# Mutating a minibinder against an archaeal CRM domain

The starting design was a helical minibinder of 93 residues, with its first two helices laid against a largely helical patch of an archaeal CRM domain-containing protein.

Target: MMDKVVLGRLALDIPVSVQVGKNGISDALLKELGILLKKRKLIKVRLLRSFLGTSEKKETIEHLATVTQSQVVFARGNTFALYREKL

Starting design: SEEEEELRRLTRRFLRAAQFAKRYKPSPERLREFLPNFKRALRKLAEESKLAKVFLNRAEAFIKQIESITNAEELLRRIISFLEALEKAVEKQ

The two are predicted to dock like this:
Amino acid sequence: MMDKVVLGRLALDIPVSVQVGKNGISDALLKELGILLKKRKLIKVRLLRSFLGTSEKKETIEHLATVTQSQVVFARGNTFALYREKL
Amino acid sequence: SEEEEELRRLTRRFLRAAQFAKRYKPSPERLREFLPNFKRALRKLAEESKLAKVFLNRAEAFIKQIESITNAEELLRRIISFLEALEKAVEKQ
Repeated sequence: MMDKVVLGRLALDIPVSVQVGKNGISDALLKELGILLKKRKLIKVRLLRSFLGTSEKKETIEHLATVTQSQVVFARGNTFALYREKL
Repeated sequence: SEEEEELRRLTRRFLRAAQFAKRYKPSPERLREFLPNFKRALRKLAEESKLAKVFLNRAEAFIKQIESITNAEELLRRIISFLEALEKAVEKQ
């Protein structure tokens, strides 16, 4: 199991892979997140202003981590990183 | 105990996630991934907690009970009711 502090530092140096905008959370978004987490294990997500005007940031991050079986290892501003440990 | 508090937090986290899902109406496919994820989290706690083991067994039985449900709204309602029952059970500890 990789340390959360190490994962958070690694997340600083990766590009945002997924943005959540006006269409919000959808089956398509969840499918994309699942595919990327399976492939890369560590991904960075940005919540766009168009989404945040209608949704609470902390609640959204918790939800996405829960439904994608991942851990939040970095959160700064409107960007966060999810890590999914195999198994 | 510490294990029971972790179980309470886990159960509440998944209940909140199920309630949140009402906002975007996930497909049955997305909803069916929900309980296996909950089971996986329960498995770690079940090593140290009898109550978590009970919850794991109930989740396994529940998953079988809902296998034939194809309506997303009904499936989500059943998942929420199941998690509410678990939340009440852990609160009595």

Helix 1 set F20 and Y24 around the target's I25 and H63, with R16 and R23 reaching its acidic side chains. The following loop met target D27, and helix 2 touched L30, V67 and Q69. All structures and outcomes here came from prediction rather than measurement, and real binding may differ. Each step was compared with the baseline, the best design up to that point.

## Step 1: F20A/R40E

Binder F20 lay against target I25, E59, T60 and H63, while R40 in helix 2 hydrogen-bonded to Q69. Once F20A/R40E was introduced, the predicted interaction weakened sharply. The binder could not be placed reliably, and either the missing ring or the reversed charge might have been responsible.

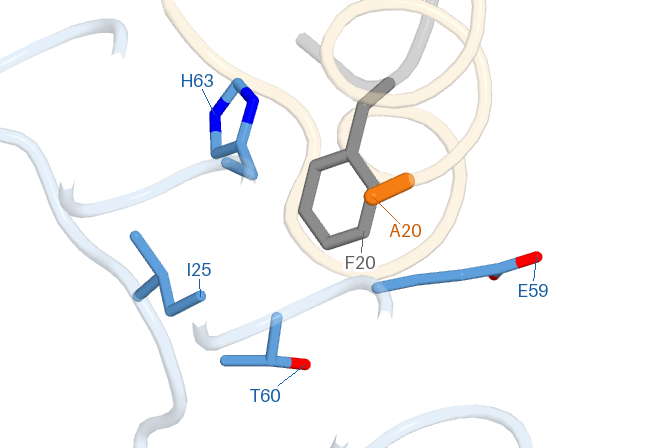
F20A beside target I25, E59, T60 and H63, with the old side chain gray, the new one orange and the target blue. The close-ups each come from a single predicted structure, whose polar contacts are dashed; a bond that most other predictions lack is treated as absent in the text.

## Step 2: R30Y

R30, in helix 2, rested against target D27 and L30. The R30Y variant's predicted engagement intensified. Tyrosine kept those neighbors and added K31, probably because a broad ring covered this surface better than a flexible, charged chain. This became the baseline.

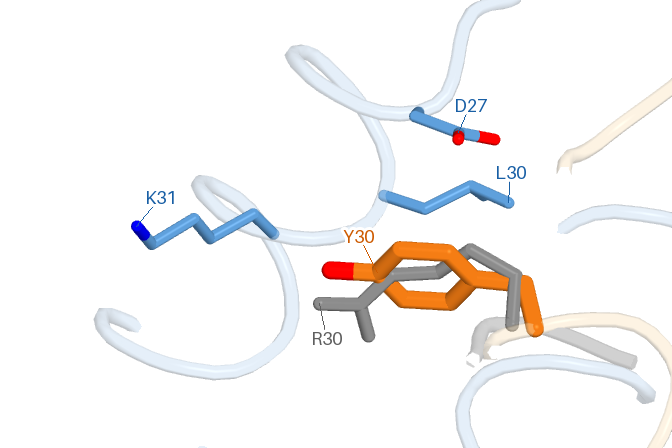
R30Y with target D27, L30 and K31.

## Step 3: R16N/Y30Q

R16 formed a salt bridge with target E62, and Y30 covered D27, L30 and K31. Computed binding for R16N/Y30Q was much weaker. N16 made no lasting contact and Q30 lost K31, so both mutations may have contributed.

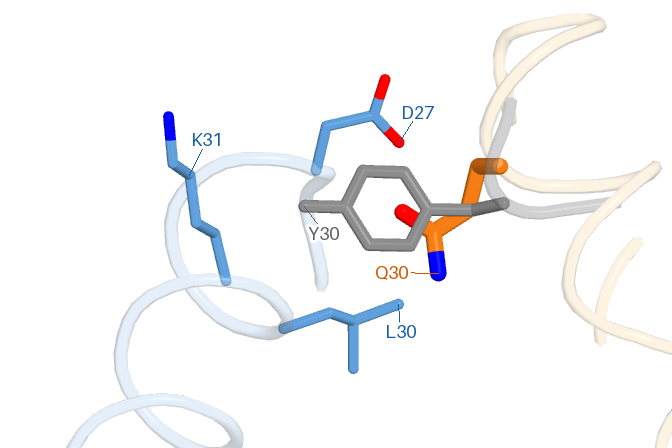
Y30Q with target D27, L30 and K31.

## Step 4: A41V

A41, in helix 2, had no consistent contact with the target. With A41V, the modelled interaction weakened greatly. Valine made none either, but binder Y24 lost touch with target L30. The branched side chain may have disturbed the binder's own packing.

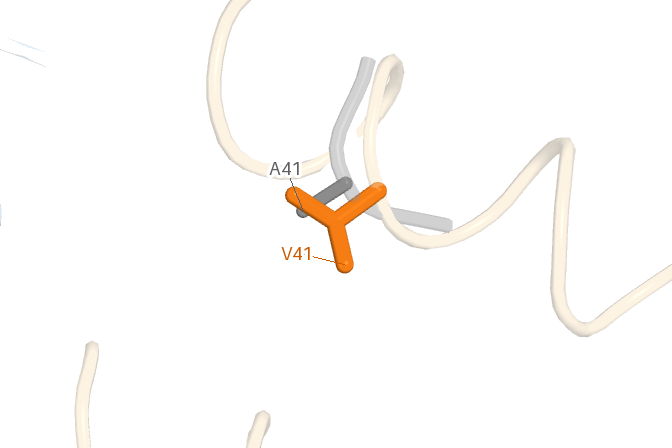
A41V, with no target residue close enough to draw.

## Step 5: R23S

R23, in helix 1, made a salt bridge with target E59. Predicted engagement fell steeply for R23S. Serine no longer held any target contact, presumably lacking both the reach and the charge.

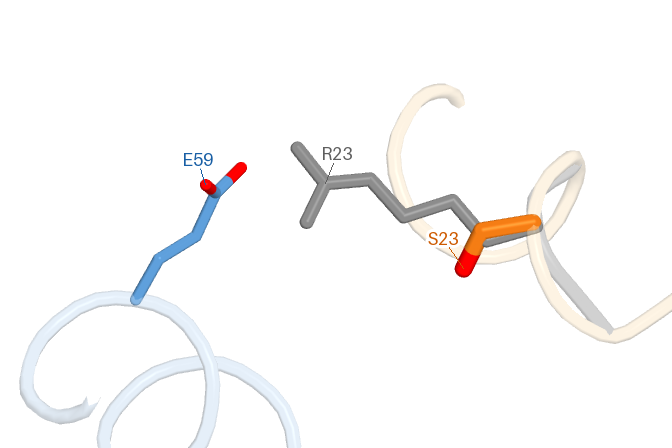
R23S with target E59.

## Step 6: S27K

The loop residue S27 hydrogen-bonded to target D27 through both backbone and side chain. Binding was computed to be far weaker for S27K. The backbone bond survived, but lysine merely leaned against D27. A short, well-placed hydroxyl apparently mattered more than complementary charge.

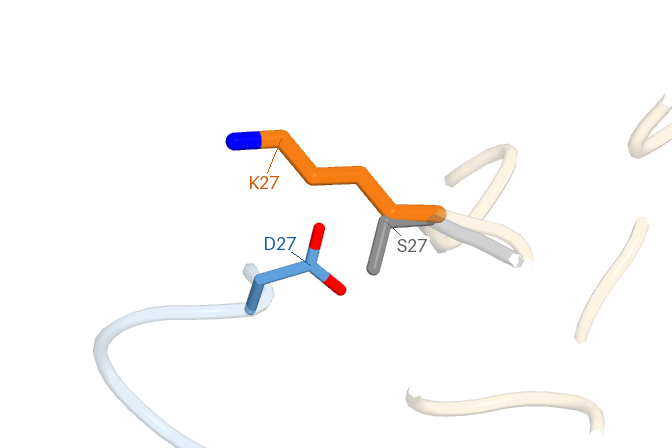
S27K with target D27.

## Step 7: F14I

F14, in helix 1, sat against target T66. Once F14I was introduced, the predicted interaction largely collapsed. No dependable complex emerged, suggesting that hydrophobicity alone could not replace the ring's size and shape.

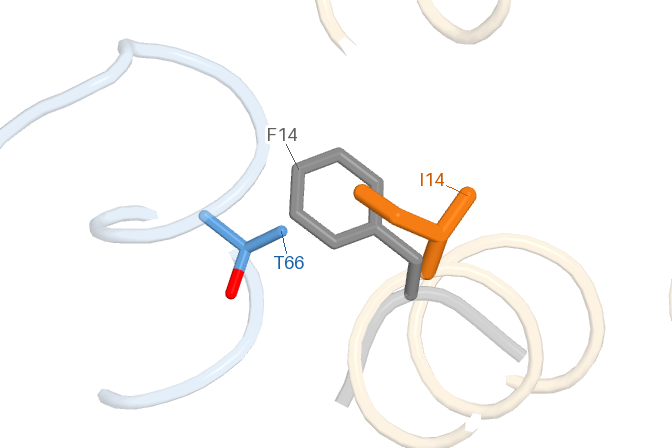
F14I with target T66.

## Step 8: A17L/N37D

In the baseline, A17 touched target T66 and made a backbone hydrogen bond to H63, while N37 lay against Q69 and hydrogen-bonded to it. The variant's modelled engagement faded drastically, leaving its placement uncertain. Leucine may have crowded the target helix, or aspartate brought an unwelcome charge.

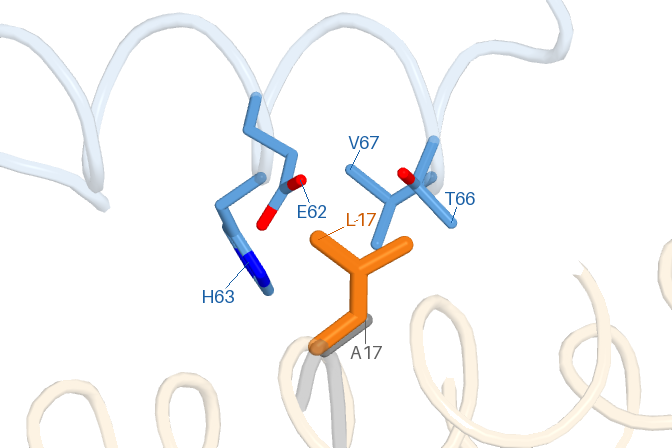
A17L, with the variant laid onto the earlier design's pose, beside target E62, H63, T66 and V67.

## Step 9: R13G

R13, in helix 1, hydrogen-bonded to target T66. The calculation gave far weaker binding for R13G, with no trustworthy arrangement of the two chains. Glycine removed the side chain and may also have loosened the helix.

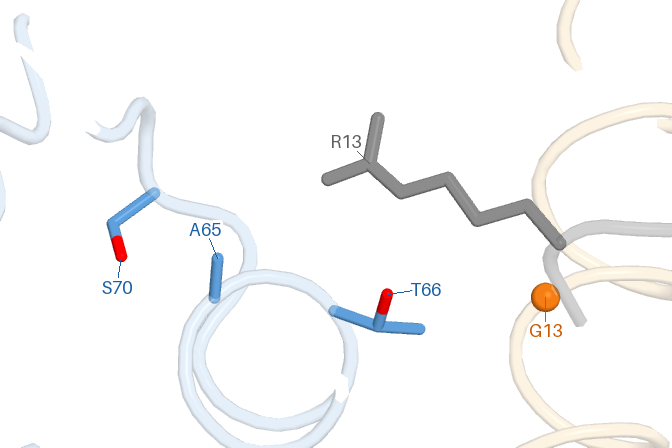
R13G with target A65, T66 and S70.

## Step 10: F20Y/R23M

F20 covered target I25, E59, T60 and H63, and R23 paired with E59. With F20Y/R23M, the predicted interaction weakened. Y20 retained the ring's contacts and added a hydrogen bond to T60, while M23 only grazed S55. Losing the salt bridge plausibly caused the decline. It was milder than with R23S, perhaps cushioned by the new bond or methionine's length.

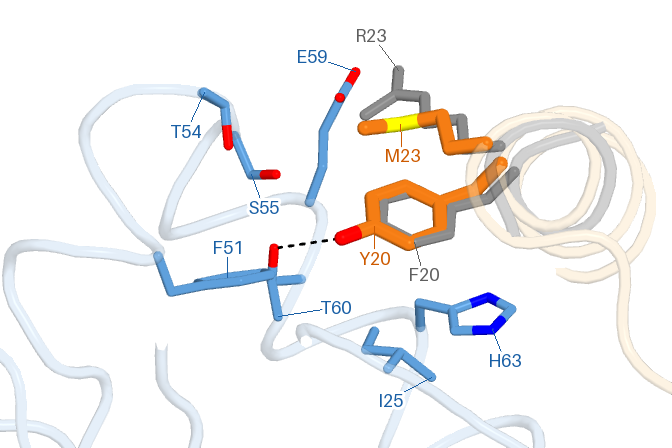
F20Y/R23M with target I25, F51, T54, S55, E59, T60 and H63.

## Step 11: R16T/F20Q

This pair replaced the arginine bridging to target E62 and the ring spanning I25, E59, T60 and H63. The variant's expected engagement dropped heavily. No clear binding mode remained, although the effects of the lost charge and the lost ring could not be separated.

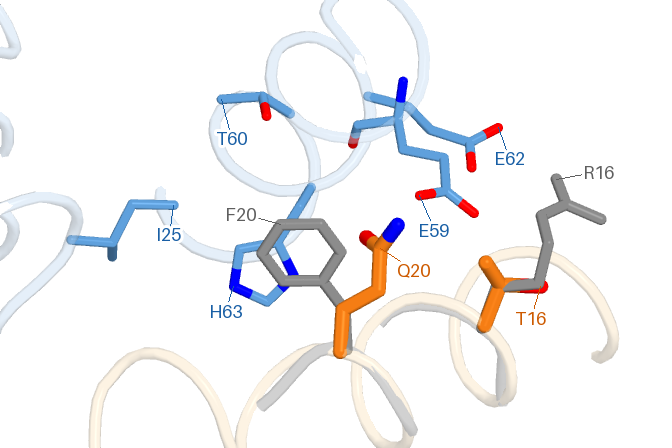
R16T/F20Q, laid onto the earlier design's pose, with target I25, E59, T60, E62 and H63.

## Step 12: A17S

A17 sat against target T66, its backbone bonded to H63. Computed binding for A17S was tighter. Serine preserved both contacts and added a side-chain hydrogen bond to H63, while binder R13 gained contact with E62. The hydroxyl seemed small enough to fit and well placed to bond. A17S joined R30Y in the baseline.

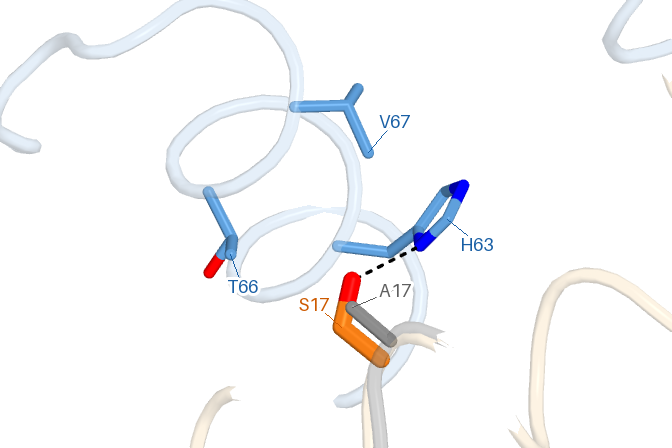
A17S with target H63, T66 and V67.

## Step 13: S17T/R23F

S17 bonded to target H63 and touched T66, and R23 paired with E59. Once S17T/R23F was introduced, the modelled interaction weakened severely, and the binder's position became unreliable. Threonine's extra methyl may have been too bulky, but losing the arginine could have been enough.

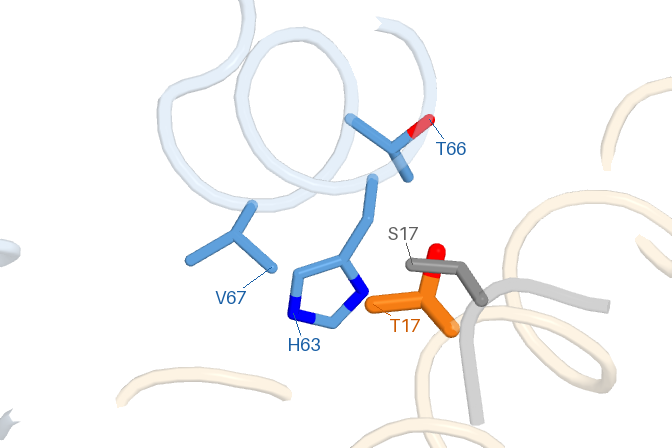
S17T with target H63, T66 and V67.

## Step 14: N37I/K44T

In helix 2, N37 touched and hydrogen-bonded to target Q69, whereas K44 had no persistent target contact. The N37I/K44T variant's predicted engagement grew stronger. I37 gave up the hydrogen bond but nestled against V67 and Q69, and T44 stayed clear of the target. Nonpolar packing on V67 was a plausible explanation, though neither mutation was tested alone. Both were carried forward.

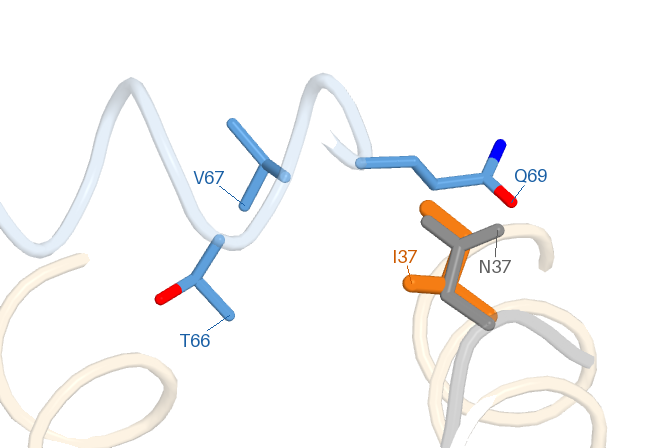
N37I with target T66, V67 and Q69.

## Step 15: F34Y

F34, in helix 2, rested on target V67. Computed binding for F34Y was essentially unaltered. Tyrosine kept that contact, although binder Y24 lost target L30 as in A41V, so that loss alone probably did not explain the earlier drop. The baseline retained F34.

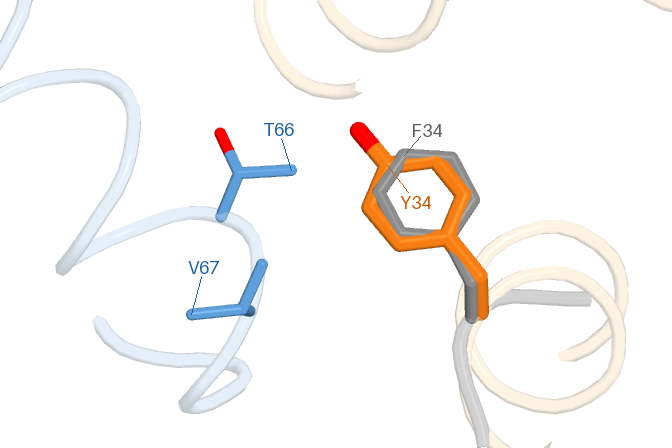
F34Y with target T66 and V67.

## Step 16: F20H

F20 still spanned target I25, E59, T60 and H63. With F20H, the predicted interaction became much weaker. Histidine kept the polar neighbors but lost I25, suggesting that this site needed a larger, more hydrophobic ring.

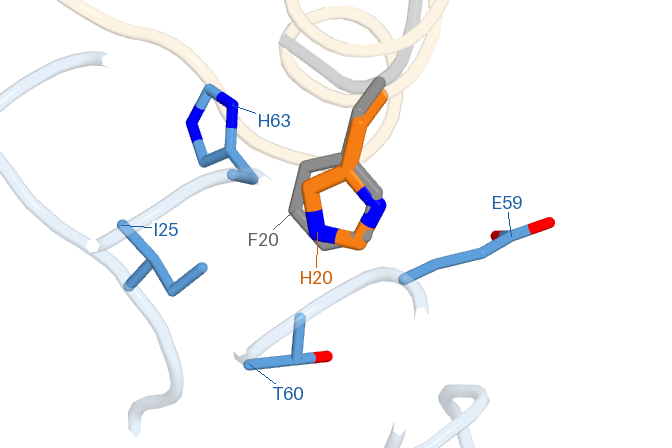
F20H with target I25, E59, T60 and H63.

## Step 17: A85E

A85, in helix 4, made no stable contact with the target. The A85E variant's expected engagement remained about steady. Glutamate also stayed off the interface, which probably explained the indifference, and it was not kept.

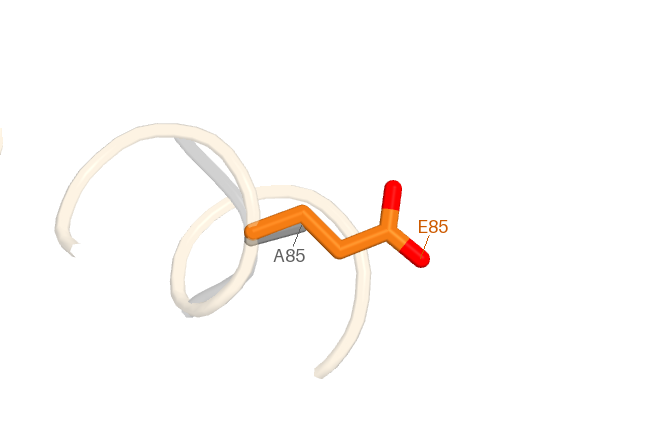
A85E, with no target residue near enough to show.

## The final design

The best design came from step 14. It carried A17S, R30Y, N37I and K44T, had a confidently modelled interface, and was predicted to bind far better than the start.

Final design: SEEEEELRRLTRRFLRSAQFAKRYKPSPEYLREFLPIFKRALRTLAEESKLAKVFLNRAEAFIKQIESITNAEELLRRIISFLEALEKAVEKQ

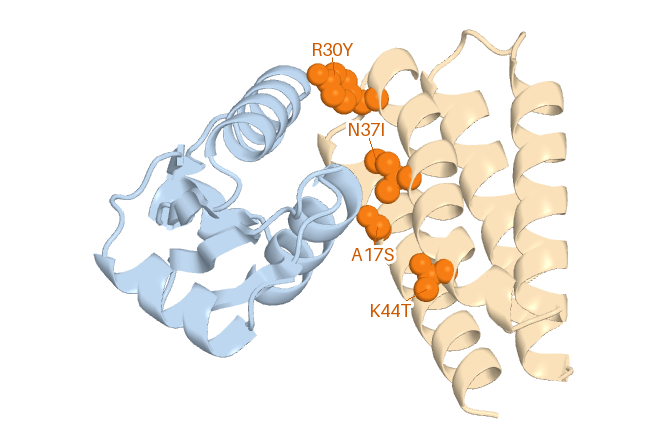
The whole final complex, with the target pale blue, the binder pale orange and side chains that differ from the start as orange spheres.

## What this target wants from a binder

The predictions favored aromatic cover over much of the site: binder F20 reaching target I25, F14 on T66, Y30 across D27, L30 and K31, and either phenylalanine or tyrosine at 34 on V67. Isoleucine at 37, beside V67, was favored in combination with K44T. Y24 and R40 contacted H63 and Q69 respectively, but neither was varied alone.

The preferred polar contacts were specific. Serines at binder positions 17 and 27 bonded to target H63 and D27, and arginines at 13 and 23 met T66 and E59. R16 opposite E62 also looked worth keeping, though it was only changed in pairs.

The predictions argued against shrinking the rings at 14 and 20, removing the helix 1 arginines, or trading the loop serine for lysine. They also disfavored valine at 41, despite its lack of target contact, and less certainly anything bulkier than serine at 17.